# Minibinder mutations against a Hyphomonas DUF3617 family protein

Target, a DUF3617 family protein from Hyphomonas (possibly one domain of it): MLRLISAALAAASAVTLPAAAERAPSLSVPVEAGLWQGEITSPGAAYAKAGPVSQCLMGAPARITVEELVLSHIDPAGRCTIAQQQSITDHFIMTQINCTDGAFTYGEIVTNGDATRLNVHADLSFSADEAAKPSGVVQISFAHAGACPAG

Starting binder: MEELREFVERAEREGRPITLEEALRELVRVADLEDFDVEEVLARLRRKLGGRELTYEELYGVILWAARRYERSRR

Modelled complex:
């Protein structure tokens, strides 16, 4: 894998090889295919656009990444990278993010649920030490609601 | 961390419940962690997890995550 991906990248430093592996797609959860509907709760627009969301997920099995489920809403500008991610179970992922300057620069995210319902709790702050008092908390509730609309 | 896994697995075999606090304190003991603020980490995890009961597998995974977070924060 590293040889196929990083042959041209080895010129700068050994860090680029691990970084390429670390930049692999975010972990995902397997979910029931179809129309998913949910709600985002946010303390303000700087963190996420609150309100209803919906998405048609296809596949057998369908899957959704933490990037699609969460980062698309809290980080549409792409300021954040995943620093650590760990699958606790198939439907339970814990994620740390680091971000460039903005309304928050650090985040700890729990995604959990099952094949038909997922919940997200994101604590957003300016450092890991502020975890007991995050600057903002974004919550996402997301559930399978039926078949995707025709066409 | 093998000793921590055995702690959790033994409790599972015995049907003995383990609280998140007990597991965090065992982590600190087994890994001899300095300046690990159990109360702060516990409060953080409870906020993220709510009152949700964790299976033994989930508990072990969450504790490993806390350990890795601790190591990363000390760098």
């Amino acid at each position: 894998m590293l040889r196929l991906i990083s042959a041209a990248l080895a010129a700068a430093s050994a860090v680029t090889l691990p970084a390429a592996a670390e930049r692999a797609p975010s972990l995902s959860v397997p979910v029931e295919a179809g129309l998913w509907q949910g709600e985002i709760t946010s303390p303000g627009a700087a963190y996420a656009k609150a309100g209803p969301v919906s998405q048609c997920l296809m596949g057998a099995p369908a899957r959704i990444t933490v990037e699609e489920l969460v980062l698309s809403h809290i980080d549409p500008a792409g300021r954040c990278t995943i620093a650590q991610q760990q699958s606790i179970t198939d439907h339970f992922i814990m994620t740390q993010i680091n971000c460039t300057d903005g309304a928050f620069t650090y985040g700890e995210i729990v995604t959990n649920g099952d094949a038909t319902r997922l919940n997200v709790h994101a604590d957003l702050s300016f450092s890991a030490d502020e975890a007991a008092k995050p600057s903002g908390v974004v919550q996402i509730s997301f559930a399978h609601a039926g078949a995707c609309p025709a066409g | 961390m093998e000793e921590l896994r055995e702690f959790v697995e033994r409790a599972e075999r015995e049907g003995r419940p383990i609280t998140l606090e007990e597991a965090l304190r065992e982590l600190v003991r087994v890994a001899d962690l300095e300046d690990f603020d159990v109360e702060e980490v516990l409060a953080r995890l409870r906020r993220k997890l709510g009152g949700r009961e964790l299976t033994y597998e989930e508990l072990y995974g969450v504790i490993l995550w806390a350990a890795r977070r601790y190591e990363r924060s000390r760098r």

All structures and binding effects described here were predicted by computation, not measured in a laboratory.

## The binder's loop and helix 4

Trial 1 made G50Q in a binder loop, where the glycine had no steady contact with the target. The variant was predicted to bind about as readily as the starting design, which remained the reference. The glutamine only grazed target H121 and Q139, probably too lightly to matter.

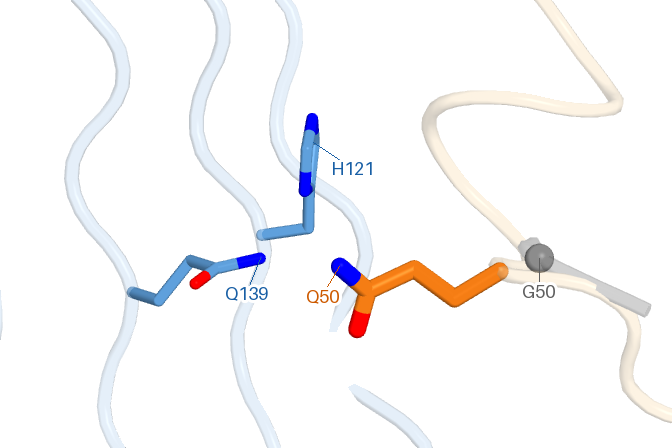
G50Q near target H121 and Q139, with the old side chain in gray, the new one in orange and the target's residues in blue. The close-ups each come from a single predicted structure, whose polar contacts are dashed; some don't hold up in repeat predictions, and the text doesn't count them.

Trial 2 made R69Y in helix 4. The arginine lay against target E108, formed a salt bridge with it and hydrogen-bonded to the backbone of target A128. In silico, affinity was on par with the reference, and the mutation was not kept. The tyrosine brushed target Q96, Y106 and E108, while binder R47 gained packing on target D123. The arginine's bonds seemed dispensable, perhaps because other basic binder residues also paired with E108.

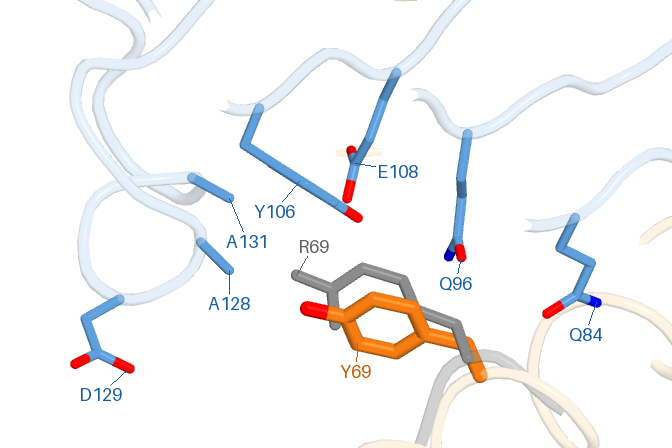
R69Y with target Q96, Y106, E108 and A128.

Trial 3 made E58N in helix 4, where the glutamate rested against target I88, T89 and F92. Compared with the reference, the variant showed a large loss of predicted affinity and was dropped. It could not be placed on the target with confidence. Asparagine is shorter and uncharged, but the contacts did not reveal which difference mattered.

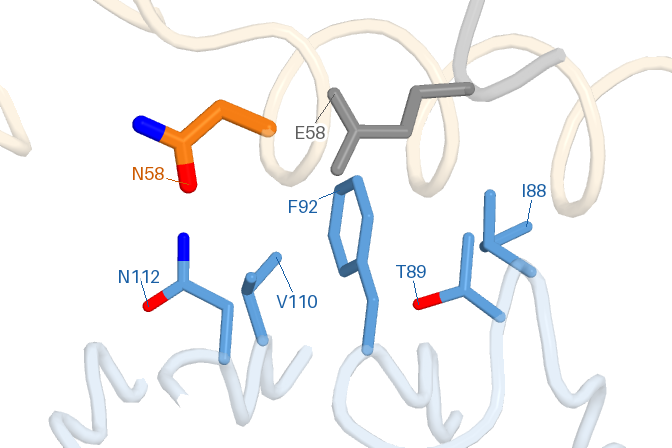
E58N laid onto the reference pose, with target I88, T89 and F92.

## Helices 3 and 4 against the target's strands

Trial 4 made K48E in helix 3. The lysine lay across target E108, V110, H121 and D123, forming salt bridges with both acids. There was reason to expect much weaker binding, so the reference stood. No reliable pose emerged, probably because the new carboxylate would be repelled by target E108 and D123.

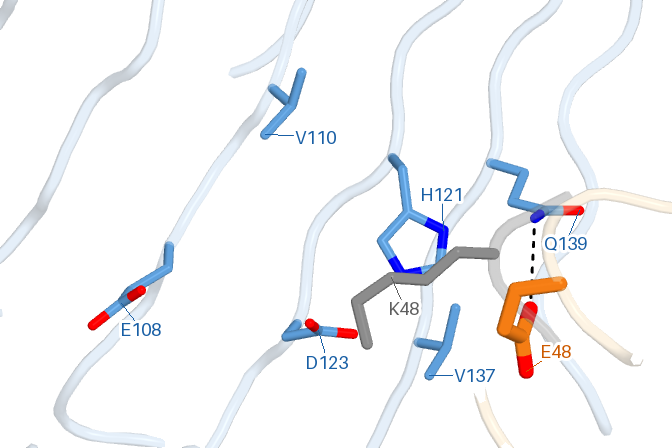
K48E with target E108, V110, H121 and D123.

Trial 5 made W65L in helix 4, where the tryptophan covered target Q86, M94, Q96 and E108. The variant was predicted to bind far less readily and was set aside. The binder shifted, leaving the leucine against target Q86 and I88, and binder R47 and G61 lost hydrogen bonds to the target. Leucine was probably too small to replace a broad, flat ring that helped fix the binder's position.

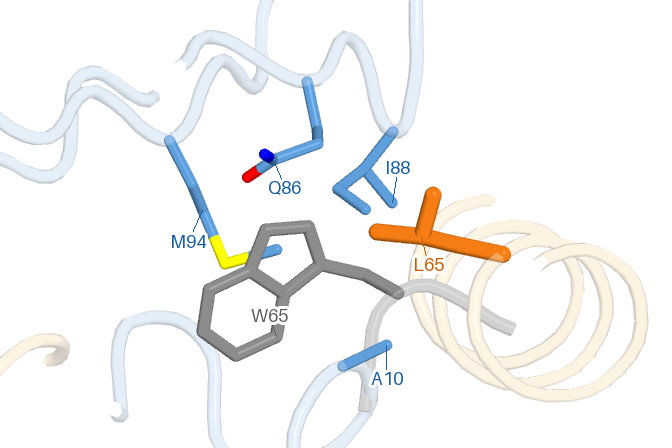
W65L with the old binder laid onto the new pose, showing target Q86, I88 and M94.

Trial 6 made L64V in helix 4, where the leucine had only marginal contact with target Q86. In silico, affinity improved, and this variant became the reference. The valine touched Q86 just as lightly, so the contacts did not explain the gain. The shorter side chain may have let helix 4 settle differently.

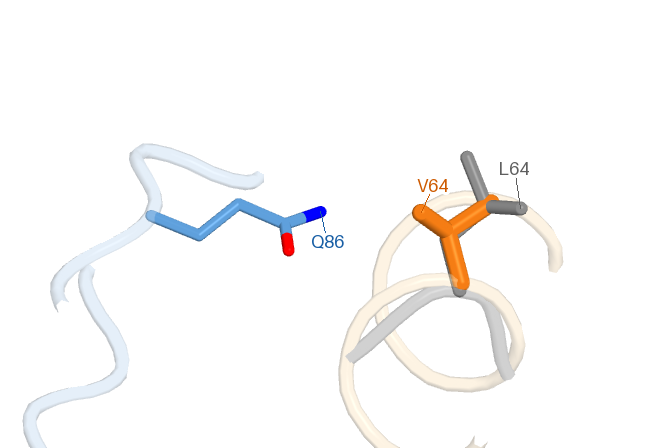
L64V beside target Q86.

Trial 7 made L49Q in helix 3, where the leucine sat against target F92. Relative to the reference, the variant showed a steep loss of predicted affinity and was not kept. Its position on the target was uncertain. A polar amide was probably a poor substitute for a hydrocarbon side chain next to the aromatic ring.

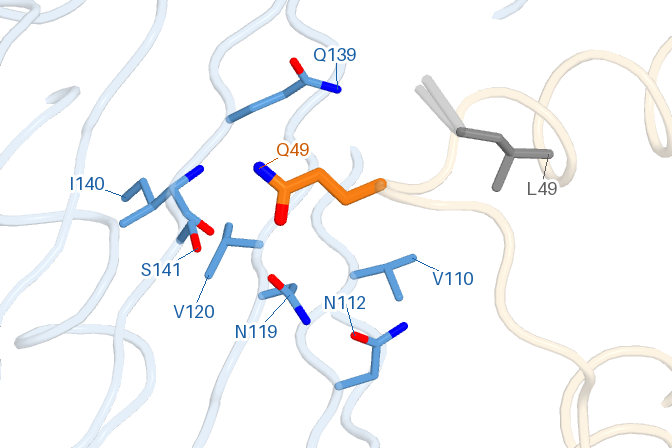
L49Q with target V110, N112, N119 and Q139.

Trial 8 made R68E in helix 4, where the arginine hydrogen-bonded to target Q86. The mutation was expected to weaken binding and was dropped. The glutamate only skimmed target Q84 and Q86. Binder G61 also lost its backbone hydrogen bond to Q86, and binder K48 its packing on target D123. The long arginine may have helped hold Q86 against helix 4.

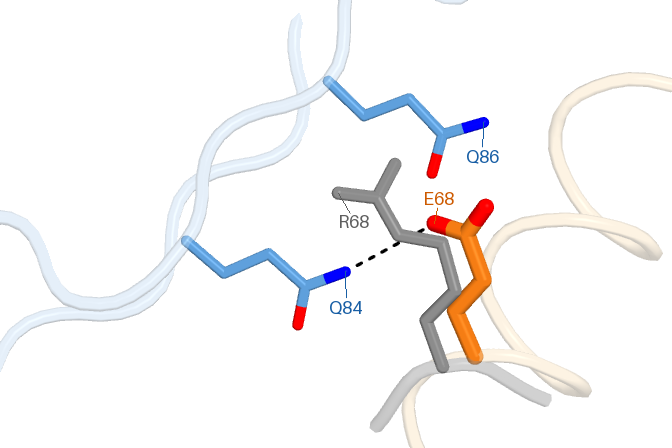
R68E with target Q84 and Q86.

Trial 9 made E58R, replacing the glutamate that lay against target F92 in the reference. The variant was predicted to bind much less readily, and the reference stood. No dependable binding arrangement was found. Arginine reversed the charge and added bulk, and either might have disturbed the fit.

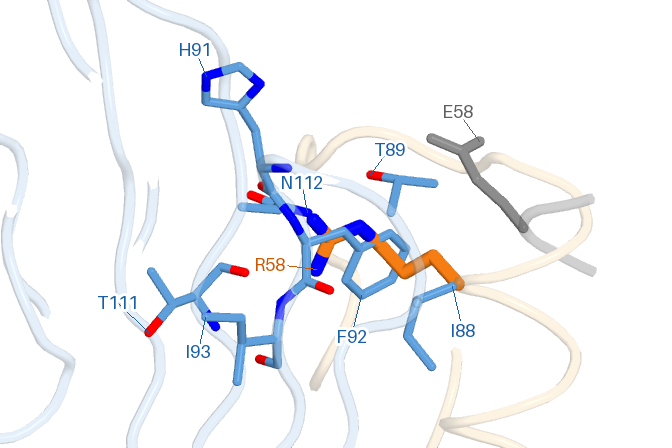
E58R laid onto the reference pose, with target I88, T89, F92 and N112.

Trial 10 made E58K at the same position beside target F92. In silico, affinity declined sharply, and the mutation was discarded. Again the pose was unreliable. Asparagine, arginine and lysine had all removed the negative charge, suggesting that it mattered. Binder E58 had no salt bridge to the target, however, so the contacts left the cause open.

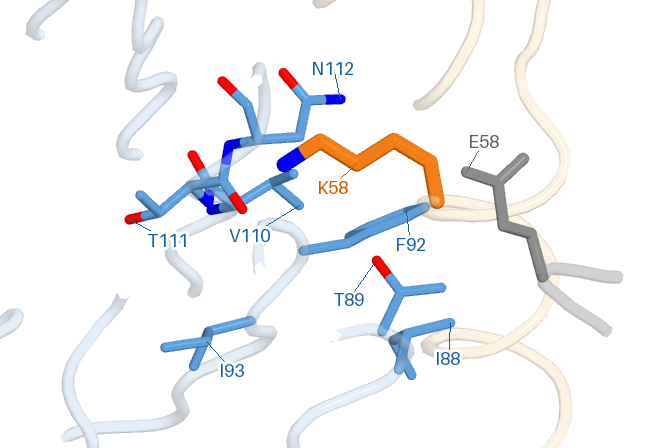
E58K laid onto the reference pose, with target I88, T89, F92 and N112.

Trial 11 made V62Y in helix 4, where the valine also pressed against target F92. Compared with the reference, the variant showed a large loss of predicted affinity and was not carried forward. The tyrosine lay on target M94 in a shifted pose. Binder R47 lost its salt bridge to target D123, and binder K48 its packing on target E108 and D123. The large ring probably did not fit the space that valine had filled.

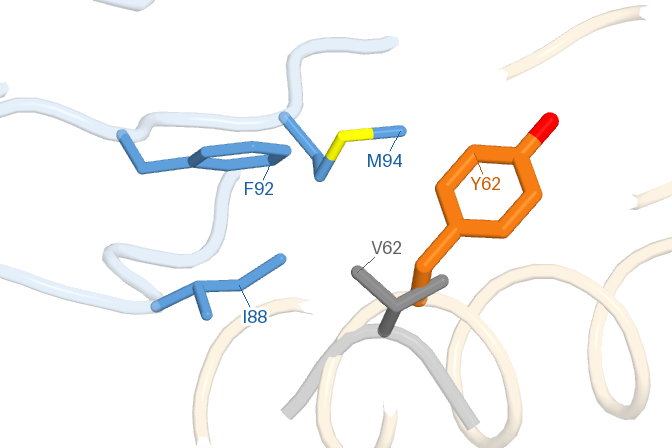
V62Y with target I88, F92 and M94.

## The binder's loop and helix 3

Trial 12 made R52Q in the binder loop, where the arginine just reached target N112. Binding was expected to be neither stronger nor weaker, and the reference was retained. The glutamine hydrogen-bonded to N112, and there were small contact changes elsewhere. A bond from a loop may earn little when both partners can bond to water instead.

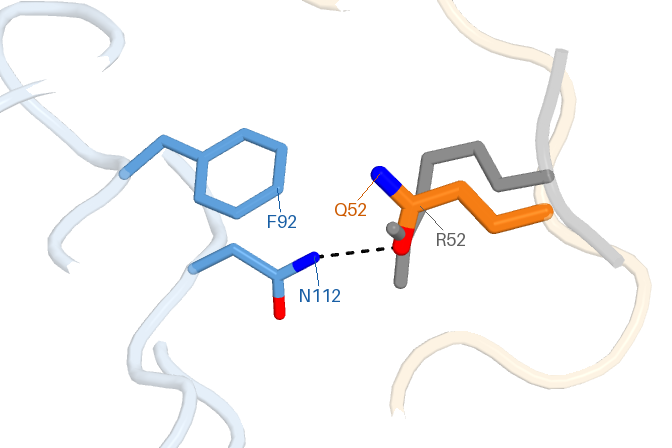
R52Q with target F92 and N112.

Trial 13 made R47Y in helix 3. The arginine lay against target H121, formed a salt bridge with target D123 and hydrogen-bonded to the backbone of target A131 and A132. The variant was predicted to bind less readily and was dropped. The tyrosine rested on H121 and D123 without those polar bonds, and binder K48 lost its packing on both residues. Arginine's charge and multiple hydrogen-bond donors likely suited this junction of target strand and loop better.

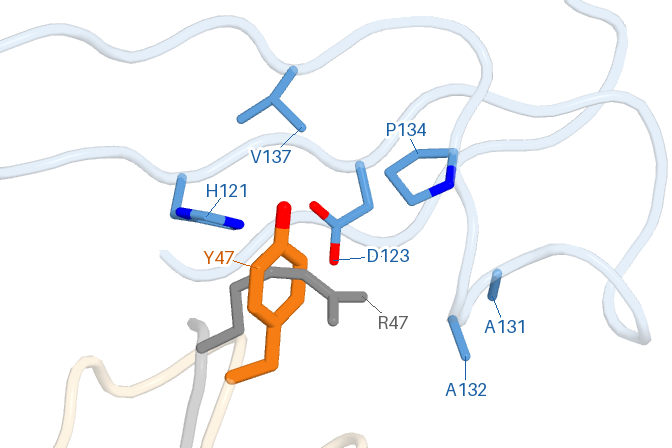
R47Y with target H121, D123, A131 and A132.

Trial 14 made E40D in helix 3, where the glutamate leaned on target A132. In silico, affinity matched that of the reference, which stayed in place. The shorter aspartate scarcely reached A132, while binder R44 gained a hydrogen bond to the backbone of target D129 and binder R47 met target P134. The glutamate's contact had probably contributed little.

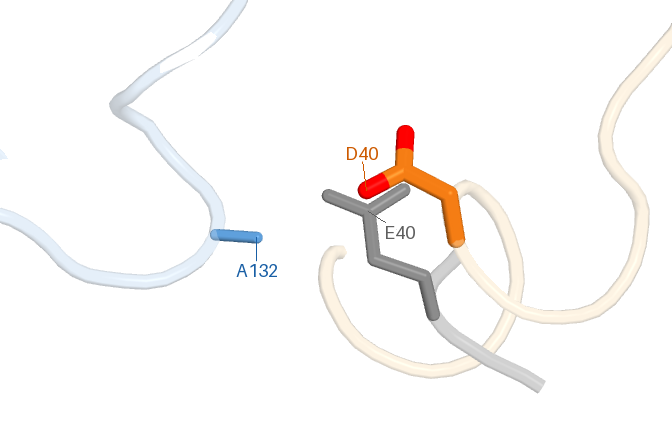
E40D beside target A132.

Trial 15 made R44H in helix 3. In the reference, this arginine made only glancing contact with target E108, A128, A131 and A132. The variant showed essentially no change in predicted affinity and was not kept. The histidine hydrogen-bonded to E108 and rested on A131 and A132, but binder K48 lost packing on target D123 and binder W65 on target Q86. These gains and losses may have cancelled.

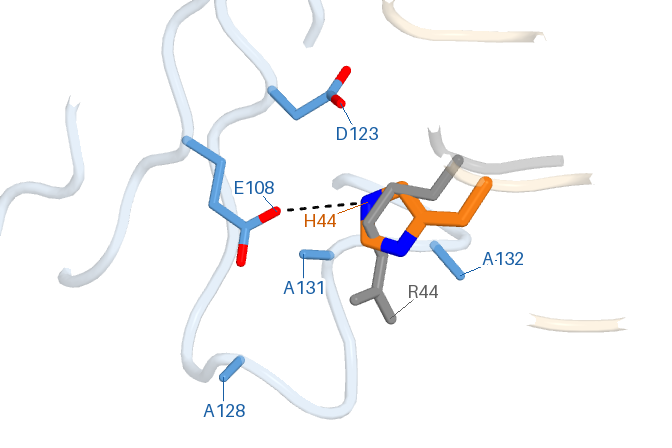
R44H with target E108, A128, A131 and A132.

## Helices 3 and 4 around target E108 and F92

Trial 16 repeated R69Y, now on the reference carrying L64V. The arginine still lay against target E108, with a salt bridge to it and a hydrogen bond to the backbone of target A128. Binding was expected to stay about the same, and the arginine was retained. The tyrosine lightly touched target Q84, Q96, Y106 and E108, while binder R47 added packing on target D123 and P134. This salt bridge thus appeared optional in both backgrounds.

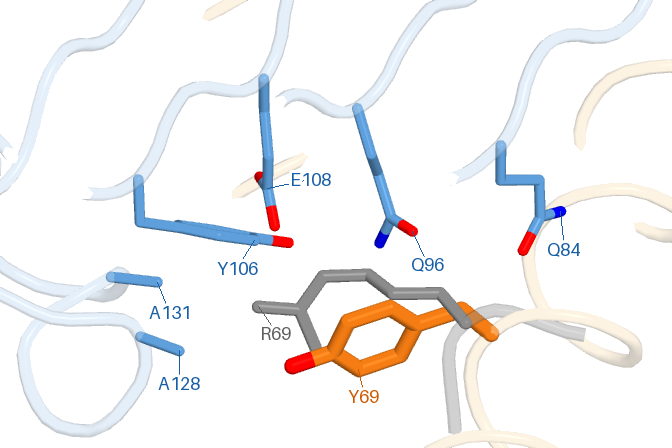
R69Y with target Q84, Q96, Y106, E108 and A128.

Trial 17 made V62S, replacing the helix 4 valine that sat on target F92. The variant was predicted to bind far less readily and was set aside. The binder shifted, and the serine only brushed target I88, F92 and M94. Binder R47 lost its salt bridge to target D123, and binder K48 its packing on target E108 and V110. Together with V62Y, this suggested a site that needed a nonpolar side chain of about valine's size.

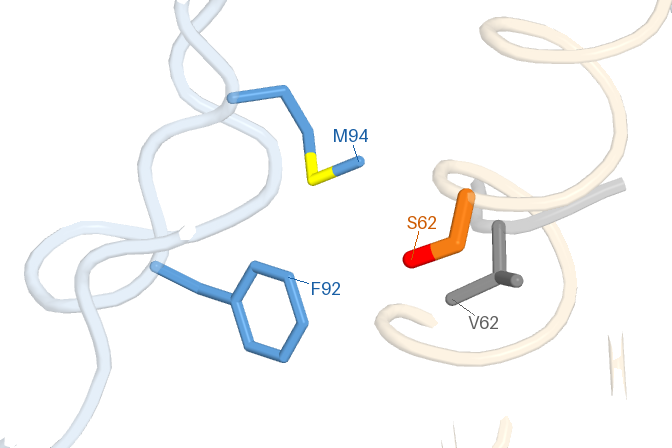
V62S with the old binder laid onto the new pose, showing target F92 and M94.

Trial 18 made K48L in helix 3, where the lysine lay across target E108, V110, H121 and D123 and formed salt bridges with the two acids. In silico, affinity improved, and the variant became the reference. The leucine rested on E108, V110 and D123. Binder L49 gained packing on target V110, and binder W65 on target Q84 and T95.

Leucine may have fitted V110 and the hydrocarbon parts of the acidic side chains better, while avoiding the cost of stripping water from a charged group. The predicted loss with K48E was therefore more likely due to the added negative charge than to the missing salt bridges.

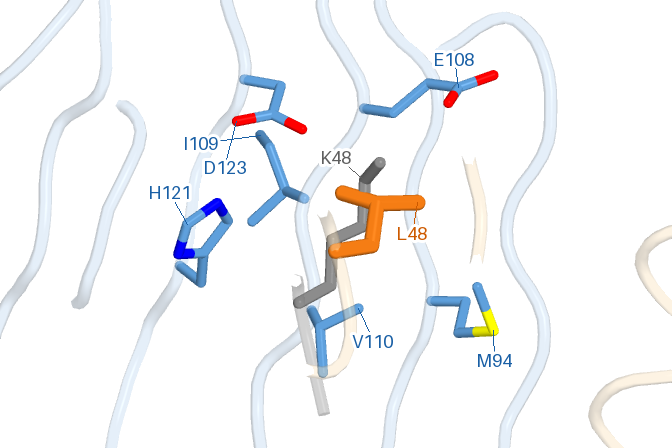
K48L with target E108, V110, H121 and D123.

Trial 19 made E57K in helix 4, where the glutamate rested on target T89. Compared with the reference, the variant showed about the same predicted affinity and was not kept. The lysine grazed target I88, and binder E58 picked up the contact with T89. Position 57 tolerated a charge reversal that its neighbor had not, perhaps because it was more exposed to solvent.

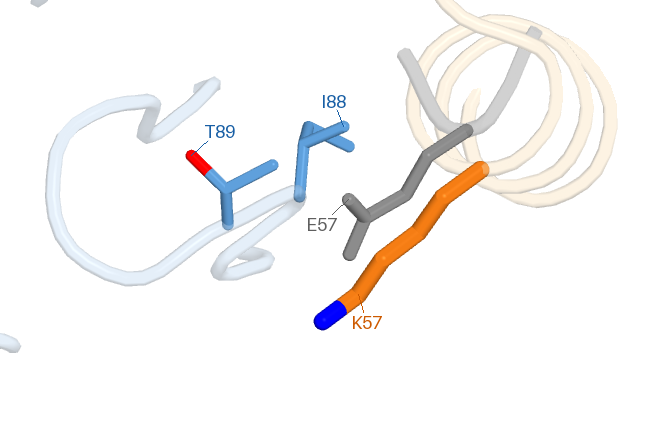
E57K with target I88 and T89.

## The interface as a whole

The best design carried K48L+L64V. It had a confidently modelled interface and was predicted to bind far better than the starting binder.

Final binder: MEELREFVERAEREGRPITLEEALRELVRVADLEDFDVEEVLARLRRLLGGRELTYEELYGVIVWAARRYERSRR

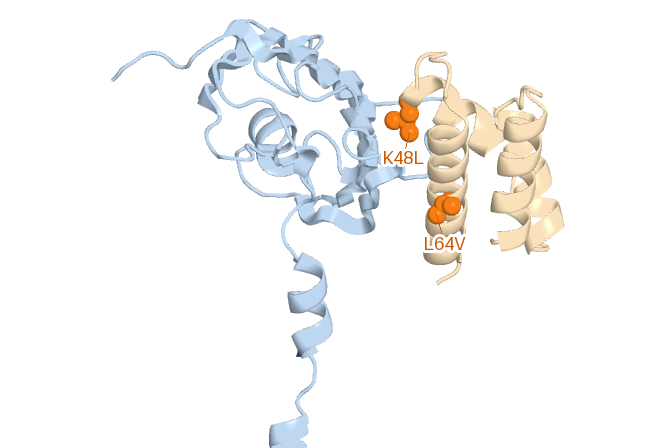
The whole final complex, with the target in pale blue, the binder in pale orange and the side chains of K48L+L64V as orange spheres.

The predictions favored a closely fitted nonpolar core against the target's strands. This meant leucine at binder position 48 over target V110 and the neighboring acids, leucine at 49 against target F92 and V110, and valine at 62, near F92. Binder position 65 called for tryptophan's broad ring across target Q84 to Q86 and M94 to Q96. Valine was preferred to leucine at 64, for reasons the contacts did not show.

Around that core, the predictions favored arginine at binder position 47 for target D123 and the loop backbone at A131, arginine at 68 for target Q86, and glutamate at 58 beside target F92. Binder positions 40, 44, 50, 52, 57 and 69 tolerated the substitutions tried, with no clear gain. The changes predicted to cost most, and so the ones to avoid, were an acid at 48, a polar residue at 49, a much larger or a small polar side chain at 62, a smaller one at 65, and every tested replacement of the glutamate at 58.